# Reshaping a nanobody against a nucleotidyl transferase domain

A phenylalanine on a helix, beside a leucine and a glutamate, marks the site examined here. The target is a polymerase nucleotidyl transferase domain-containing protein from Candidatus Gottesmanbacteria, and the binder is a 113-residue nanobody. All structures and changes in binding described here were computed, not measured.

Target sequence: MRDIQEEAKLLAAKIVNYCRPQKIILFGSVARNEKDNDSDIDFLIVKESEKKRPFRIKEVFEALRGVERNYPLDVIVYTPSELEKRLFLGDYFIKRILTEGKVIYGQE

Starting nanobody: QVQLQESGGGLVQPGGSLRLSCAASGTNIGNAIMGWYRQAPGKERELVASIRLFNRKIYAESVEGRFTISRDNVKNTLYLQMNSLKPEDTAMYYCRDLIEDSWGQGTQVTVSS

A model of the two together, with the target as the first chain:
């Protein structure tokens, strides 16, 4: 059985292959290497899209159809401009993801 | 507290080049949205170039192809390389952290024969 770090990499690869995002950022306890019993895999997915966010999230889970998952997965999908808007609005949660998160796909 | 210090301005002939620097403290420039603005006498301050999230760069039409914005995350410094300078580029140039809404003191660029 693969550990949570290995699963995060596997899921990210599947998402990249299907959705072609610009970037995937792992955040939360897994990104900080704080493994505990209630750890979720938390992804911020950066992708240009004309769709509303619920449909972007649906597309992500379509990429994972049939993939066995051992850990809960939470995803947030934003365009680059939406992330900038959140920062301009003072969204501390987004700011923490961008400063403390681990980029697992895509380059700066 | 964010502090921004510009340097590199001066007098230059038309067609010449200058590189402006903006040393930053109190912010991590690698995670910031940074910009260069300019203000000529009697005119409103205008955006010249910005570097956005994920290294996306935006330029004013009047400077595109001539100016290049960049940053050095090790030195925590923002740059503006200005080539093919024209008299209409004469202005006070300011560095800004767009999220924190912090400004430097400015550095004068004068393009004159």
């Amino acid at each position: 059985m693969r550990d949570i770090q290995e699963e995060a990499k596997l899921l990210a690869a599947k998402i990249v292959n299907y959705c072609r995002p610009q970037k995937i950022i792992l955040f939360g306890s897994v990104a900080r290497n704080e493994k505990d019993n209630d750890s979720d895999i938390d992804f911020l997915i950066v992708k240009e899209s004309e769709k509303k966010r619920p449909f972007r999230i649906k597309e992500v889970f379509e990429a994972l159809r049939g993939v066995e998952r051992n850990y809960p997965l939470d995803v947030i999908v934003y365009t680059p401009s939406e992330l900038e808007k959140r920062l301009f609005l003072g969204d501390y949660f987004i700011k923490r993801i961008l400063t403390e998160g681990k980029v697992i796909y895509g380059q700066e | 507290q964010v502090q921004l210090q510009e340097s590199g301005g001066g007098l230059v002939q038309p067609g010449g080049s200058l590189r402006l620097s903006c040393a930053a403290s109190g912010t991590n420039i690698g995670n910031a949205i940074m910009g260069w603005y300019r203000q000529a006498p009697g005119k409103e301050r205008e955006l010249v170039a910005s570097i956005r999230l994920f290294n996306r760069k935006i330029y004013a039409e009047s400077v595109e192809g001539r100016f290049t914005i960049s940053r050095d995350n090790v030195k925590n410094t923002l740059y503006l390389q200005m080539n093919s300078l024209k008299p209409e580029d004469t202005a006070m140039y300011y560095c800004r952290d767009l999220i924190e809404d912090s400004w430097g003191q400015g550095t004068q660029v004068t393009v004159s024969s």

Numbering runs sequentially along each chain, without an antibody scheme. Substitutions always refer to the binder, and since both chains have a Leu98, its owner is always specified.

In the starting model, Asn31 of CDR1 lay against target Thr99, and Ile33 against Glu84 and Phe88. In CDR2, Leu53 met target Leu83, Glu84 and Leu87, Phe54 rested on target Lys23, Val46, Leu83 and Leu98, and Arg56 formed a salt bridge with Glu84. In CDR3, binder Leu98 and Ile99 touched target Phe88, with Ile99 also reaching Leu87, while Glu100 paired with target Lys95. This design served as the first lead, and each round was built on and compared with the current lead.

## Round 1: I33H and L53N

Predicted engagement of the target by the I33H, L53N variant waned sharply. No reliable pose emerged, so the new contacts were unknown. Ile33 and Leu53 had covered the target's helical face from Leu83 to Phe88, and polar replacements probably suited that largely hydrophobic surface poorly. Their separate effects could not be told apart, and both were discarded.

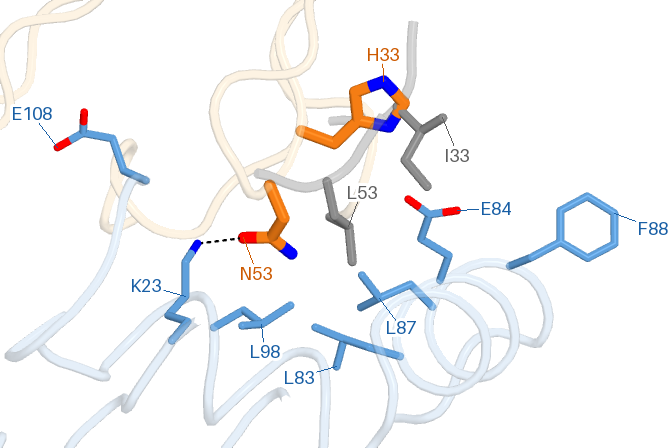
L53N and I33H near target Leu83, Glu84, Leu87 and Phe88, with old side chains in gray, new ones in orange and target residues in blue. Dashes in these pictures mark polar contacts in a single prediction; the text counts only contacts that most of the models share.

## Round 2: G30R and I99V

Under G30R and I99V, the computed affinity moved upward. Gly30 in CDR1 had only grazed target Glu108, whereas Arg30 formed a salt bridge with that loop residue. In CDR3, the smaller Val99 kept the contacts of Ile99 with target Leu87 and Phe88. The new charge pair was a plausible source of the gain, although neither substitution was tested alone. Both entered the current lead.

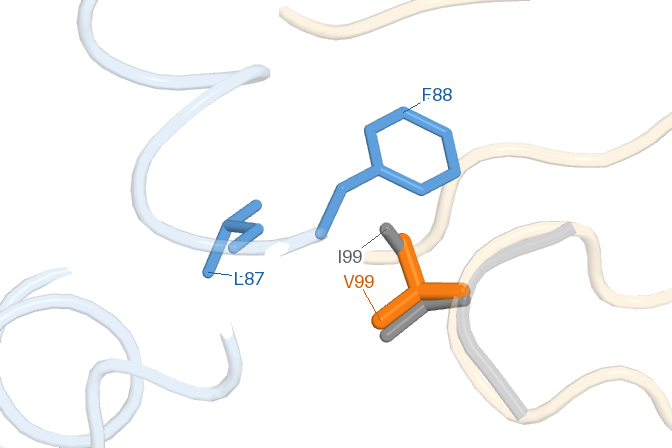
I99V beside target Leu87 and Phe88.

## Round 3: N31V

Swapping in N31V left the nanobody a stronger predicted binder. In the current lead, Asn31 had hydrogen-bonded to the backbone of target Leu98. Val31 packed against that leucine instead, and neighbouring Arg30 gained a hydrogen bond to the backbone of target Thr99. The loop apparently profited from adding nonpolar contact while still holding the target backbone. N31V was carried forward.

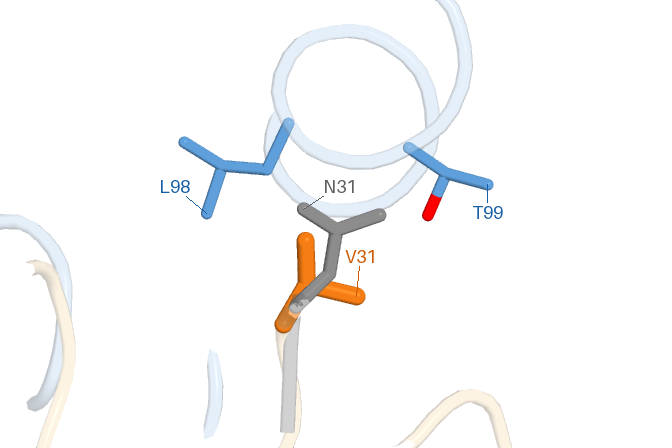
N31V next to target Leu98 and Thr99.

## Round 4: I33M

Modelled engagement by the I33M variant waned. Met33 kept the contacts of Ile33 with target Glu84 and Phe88 and extended to Leu87, so the contacts alone did not explain the loss. A flexible methionine may have cost more to hold in place, or fitted less snugly. Ile33 stayed.

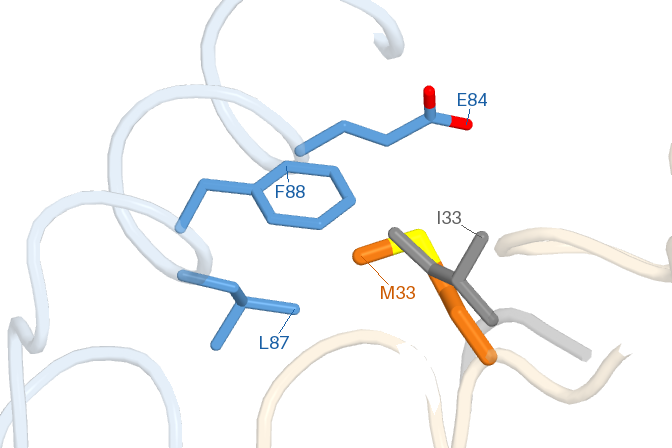
I33M with target Glu84, Leu87 and Phe88.

## Round 5: L53F

Under L53F, the predicted affinity fell steeply. Leu53 had nestled among target Leu83, Glu84, Leu87 and Leu98, with its backbone hydrogen-bonded to Glu84. With Phe53, the nanobody could not be placed with confidence. Phenylalanine is also hydrophobic, so the likely problem was shape: a broad, rigid ring in a space that suited leucine. It was rejected.

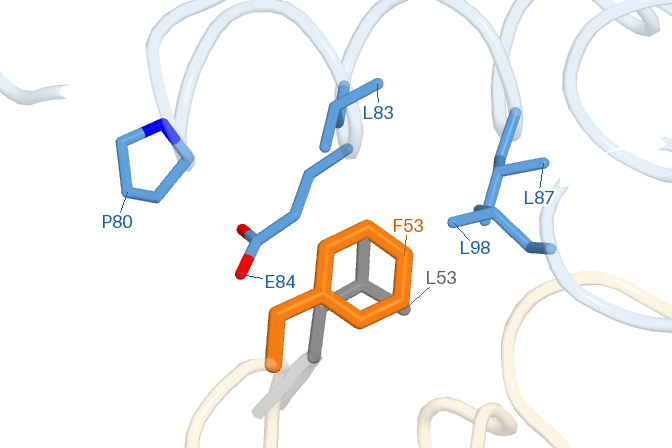
L53F among target Leu83, Glu84, Leu87 and Leu98.

## Round 6: I33V, R52K and L98E

Introducing I33V, R52K and L98E made the nanobody a weaker binder in the prediction. Val33 lost target Phe88 and only brushed Glu84. Arg52 in CDR2 had been at the fringe of both residues, and Lys52 kept just a faint contact with Glu84. Binder Glu98 lay against Phe88 as the leucine had. Thinner packing at position 33 was a possible cause, and the current lead was unchanged.

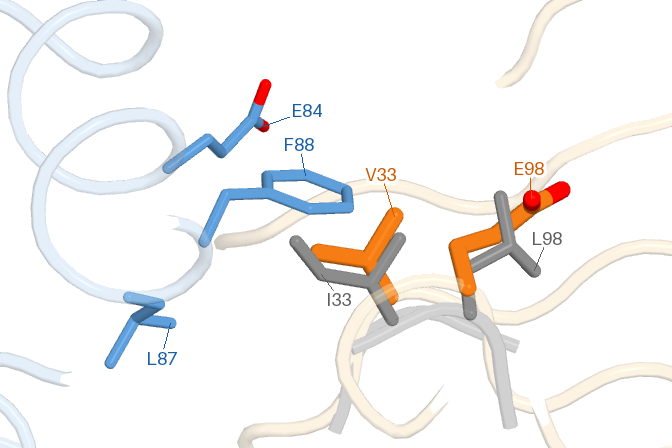
I33V and L98E near target Glu84, Leu87 and Phe88.

## Round 7: V31I and D101N

Computed engagement by the V31I, D101N variant persisted essentially unchanged. Ile31 touched target Thr99 as well as target Leu98, while position 101 in CDR3 made no lasting contact as either aspartate or asparagine. Position 31 seemed to have room for an extra carbon, without evident reward. Neither substitution was adopted.

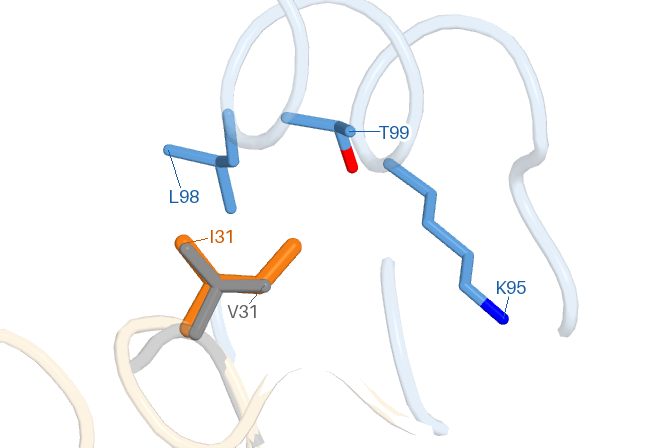
V31I alongside target Lys95, Leu98 and Thr99.

## Round 8: K57T and L98E

Under K57T and L98E, the expected affinity hardly moved. Position 57 in CDR2 had no persistent contact with the target before or after. Binder Glu98 took over the leucine's contact with target Phe88, perhaps laying its methylene groups on the ring while its charge stayed in solvent. The current lead was retained.

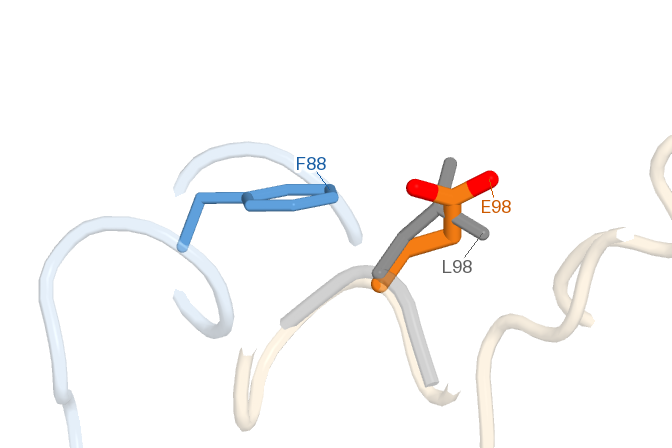
L98E against target Phe88.

## Round 9: V31L, R52K and L53N

Swapping in V31L, R52K and L53N left a much weaker predicted binder. No trustworthy pose was found. Val31 had packed against target Leu98 and Arg52 had been marginal, but Leu53 had sat at the centre of the hydrophobic patch. L53N, shared with round 1, was therefore the chief suspect, though it was not isolated. None was kept.

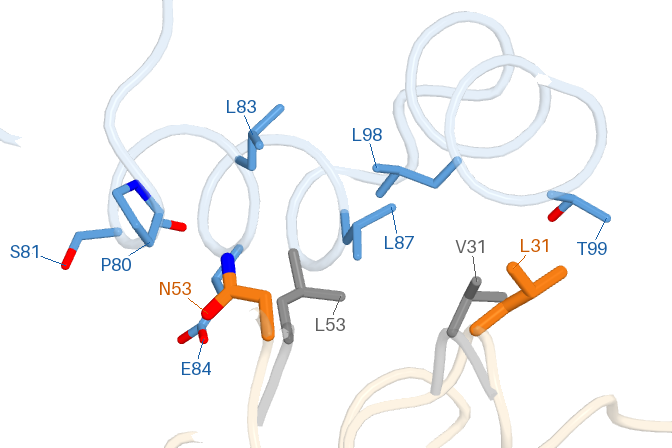
L53N and V31L near target Leu83, Glu84, Leu87, Leu98 and Thr99, with the variant laid onto the earlier design's pose.

## Round 10: V31I, I33V and E100R

Modelled engagement by the V31I, I33V, E100R variant dropped greatly, and its position on the target was uncertain. V31I had been tolerated in round 7, which pointed to the other two. Valine shortened the side chain that had reached target Phe88, and arginine put a positive charge where Glu100 had paired with target Lys95. The variant was set aside.

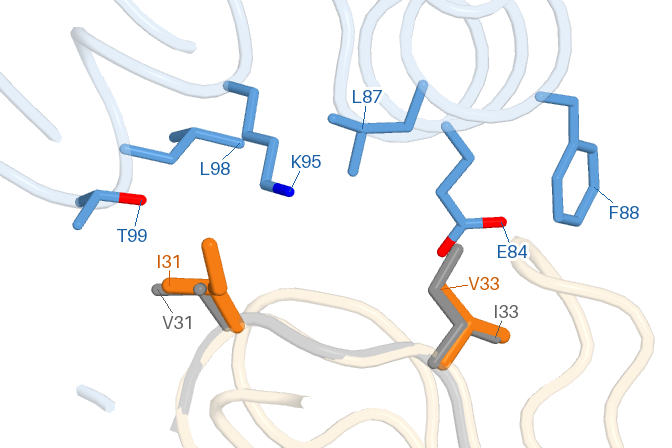
V31I and I33V with target Glu84, Leu87, Phe88, Lys95, Leu98 and Thr99.

## Round 11: L98E

Under L98E alone, the computed affinity stayed about level. Glutamate again preserved the leucine's contact with target Phe88, suggesting that this position did not need a fully hydrophobic side chain. By inference, the loss in round 6 owed more to I33V or R52K. The binder kept its Leu98.

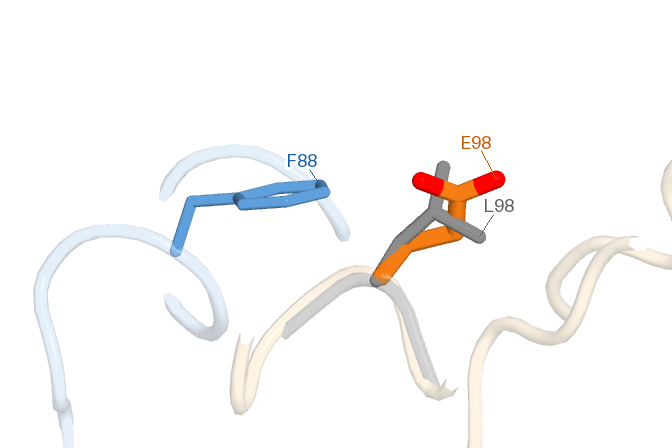
L98E beside the ring of target Phe88.

## Round 12: I33V, L53I and F54L

With I33V, L53I and F54L swapped in, the nanobody was predicted to be a far weaker binder. Val33 held on to target Glu84 and Phe88 this time. Ile53 retained Leu83 and Glu84, including the backbone hydrogen bond, but lost target Leu87 and Leu98. Leu54 kept Lys23 and Pro80 while giving up target Val46, Leu83 and Leu98. Although each exchange was conservative, together they stripped away much of the hydrophobic packing, which probably explained the loss. All were dropped.

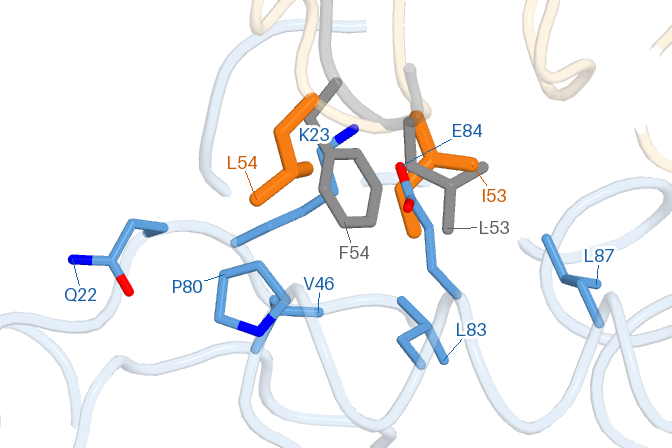
L53I and F54L near target Lys23, Val46, Pro80, Leu83, Glu84 and Leu87.

## Round 13: R56F and E100K

Predicted engagement by the R56F, E100K variant waned severely. Phe56 rested on target Pro80 but could not replace the salt bridge from Arg56 to Glu84. Lys100 turned an attraction to target Lys95 into a close approach of like charges. Either change could have been costly, and the new nonpolar contact evidently did not compensate. The current lead stood.

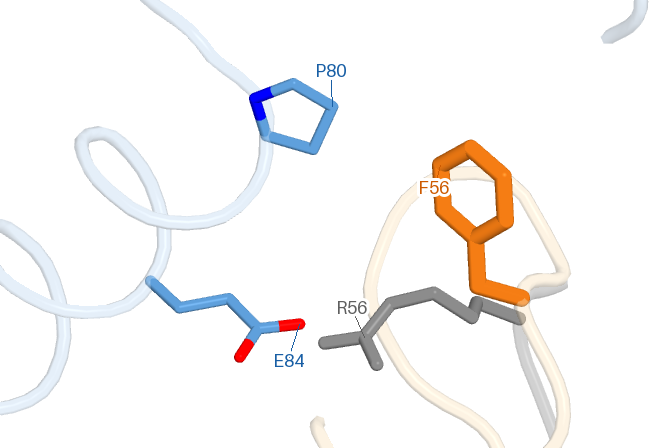
R56F with target Pro80 and Glu84.

## Round 14: I33L and V99E

Under I33L and V99E, the modelled affinity moved far downward. Leu33 kept target Phe88 but exchanged Glu84 for Leu87. Glu99 kept Leu87, lost Phe88 and formed a salt bridge with target Lys95, while Glu100 lost its own bridge to that lysine. The backbone of Val31 also gained a hydrogen bond to Lys95. The salt bridge had thus only changed hands, seemingly at the price of placing a charge against a hydrophobic patch. Neither substitution was retained.

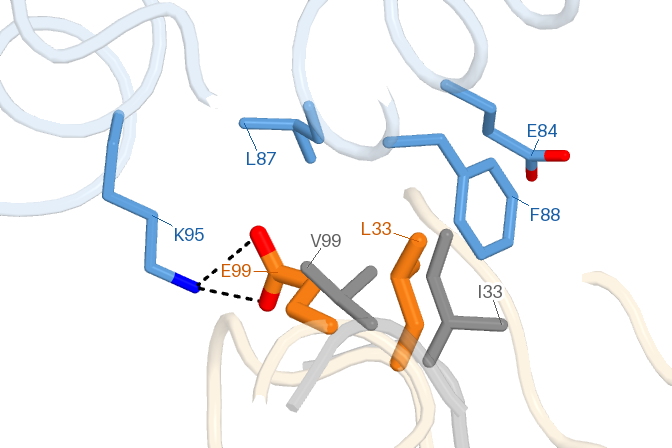
I33L and V99E among target Glu84, Leu87, Phe88 and Lys95.

## Round 15: F54V

Swapping in F54V left the nanobody a weaker binder by prediction. Val54 still touched target Lys23, Val46 and Pro80, but fell short of target Leu83 and Leu98. A new contact between Val31 and target Thr99 did not make up the difference. As with leucine in round 12, a smaller side chain seemed unable to span the target's strands and helices as the ring did. Phe54 remained.

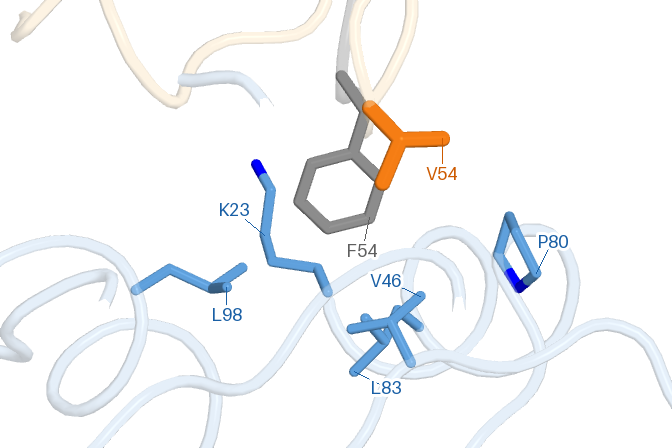
F54V facing target Lys23, Val46, Pro80, Leu83 and Leu98.

## Round 16: R52Y, L53M and L98F

Computed engagement by the R52Y, L53M, L98F variant declined steeply, and no dependable pose was obtained. Aromatic rings at binder positions 52 and 98, both previously near target Phe88, may have crowded the interface. Methionine may also have fitted poorly where Leu53 had met the target's leucines. The causes could not be separated, and the variant was discarded.

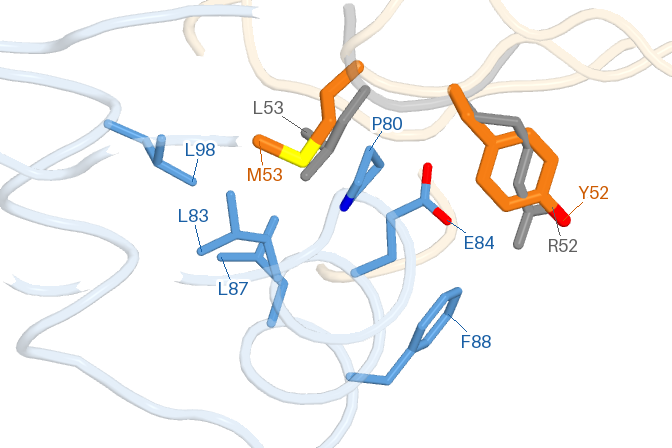
L53M and R52Y near target Leu83, Glu84, Leu87, Phe88 and Leu98.

## Round 17: R52K, K57T and D101N

Under R52K, K57T and D101N, the predicted affinity moved upward. Where Arg52 had only skimmed the target, Lys52 packed against Glu84 and formed a salt bridge with it. Thr57 and Asn101, like their predecessors, made no sustained contact. Elsewhere, Arg30 gained a hydrogen bond to the backbone of target Leu98, and Arg56 settled against Pro80.

Lys52 was the most plausible contributor, but it was never tested alone and had not formed this bridge in round 6, so its value may have depended on its neighbours. All three substitutions were carried forward.

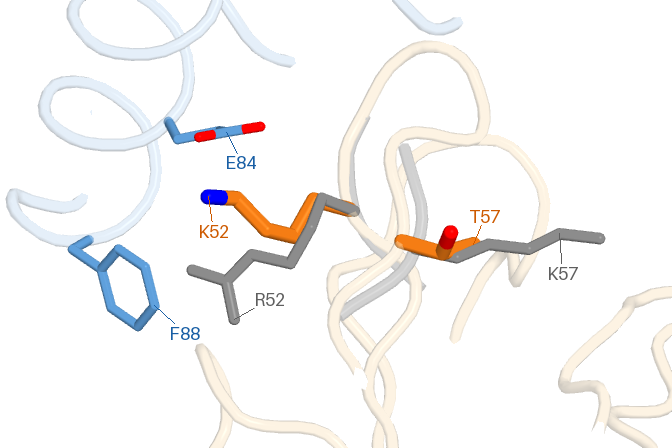
R52K and K57T, shown with target Glu84 and Phe88.

## The resulting design

The best design overall came from round 17 and carried G30R, N31V, R52K, K57T, I99V and D101N. It was predicted to bind far better than the starting nanobody, with moderate confidence in the modelled interface.

Final nanobody: QVQLQESGGGLVQPGGSLRLSCAASGTNIRVAIMGWYRQAPGKERELVASIKLFNRTIYAESVEGRFTISRDNVKNTLYLQMNSLKPEDTAMYYCRDLVENSWGQGTQVTVSS

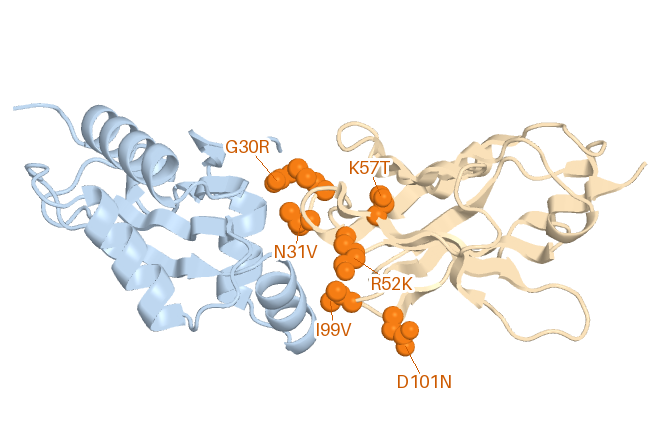
The whole final complex, with the target in pale blue, the binder in pale orange and side chains that differ from the start as orange spheres.

## What this target wants from a binder

The predictions favored closely fitted hydrophobic side chains over target Leu83, Leu87, Phe88 and Leu98. The clearest preferences were leucine at binder position 53, phenylalanine at 54 and isoleucine at 33, each supported by a single substitution that lowered predicted binding. Valine or isoleucine suited positions 31 and 99.

Around that core, the models favored complementary charges: Lys52 and Arg56 facing target Glu84, and Glu100 facing target Lys95. Arg30 ended up hydrogen-bonded to the backbone of target Leu98 and Thr99, and its earlier bridge to Glu108 was not part of the final interface. Binder position 98 accepted leucine or glutamate, while positions 57 and 101 lay outside the steady contacts.

The predictions argued against a ring at position 53, a smaller side chain at 54 and methionine at 33. On the less direct evidence of combined substitutions, they also disfavored polar or charged residues at 33, 53 and 99, loss of the arginine at 56, and a positive charge at 100.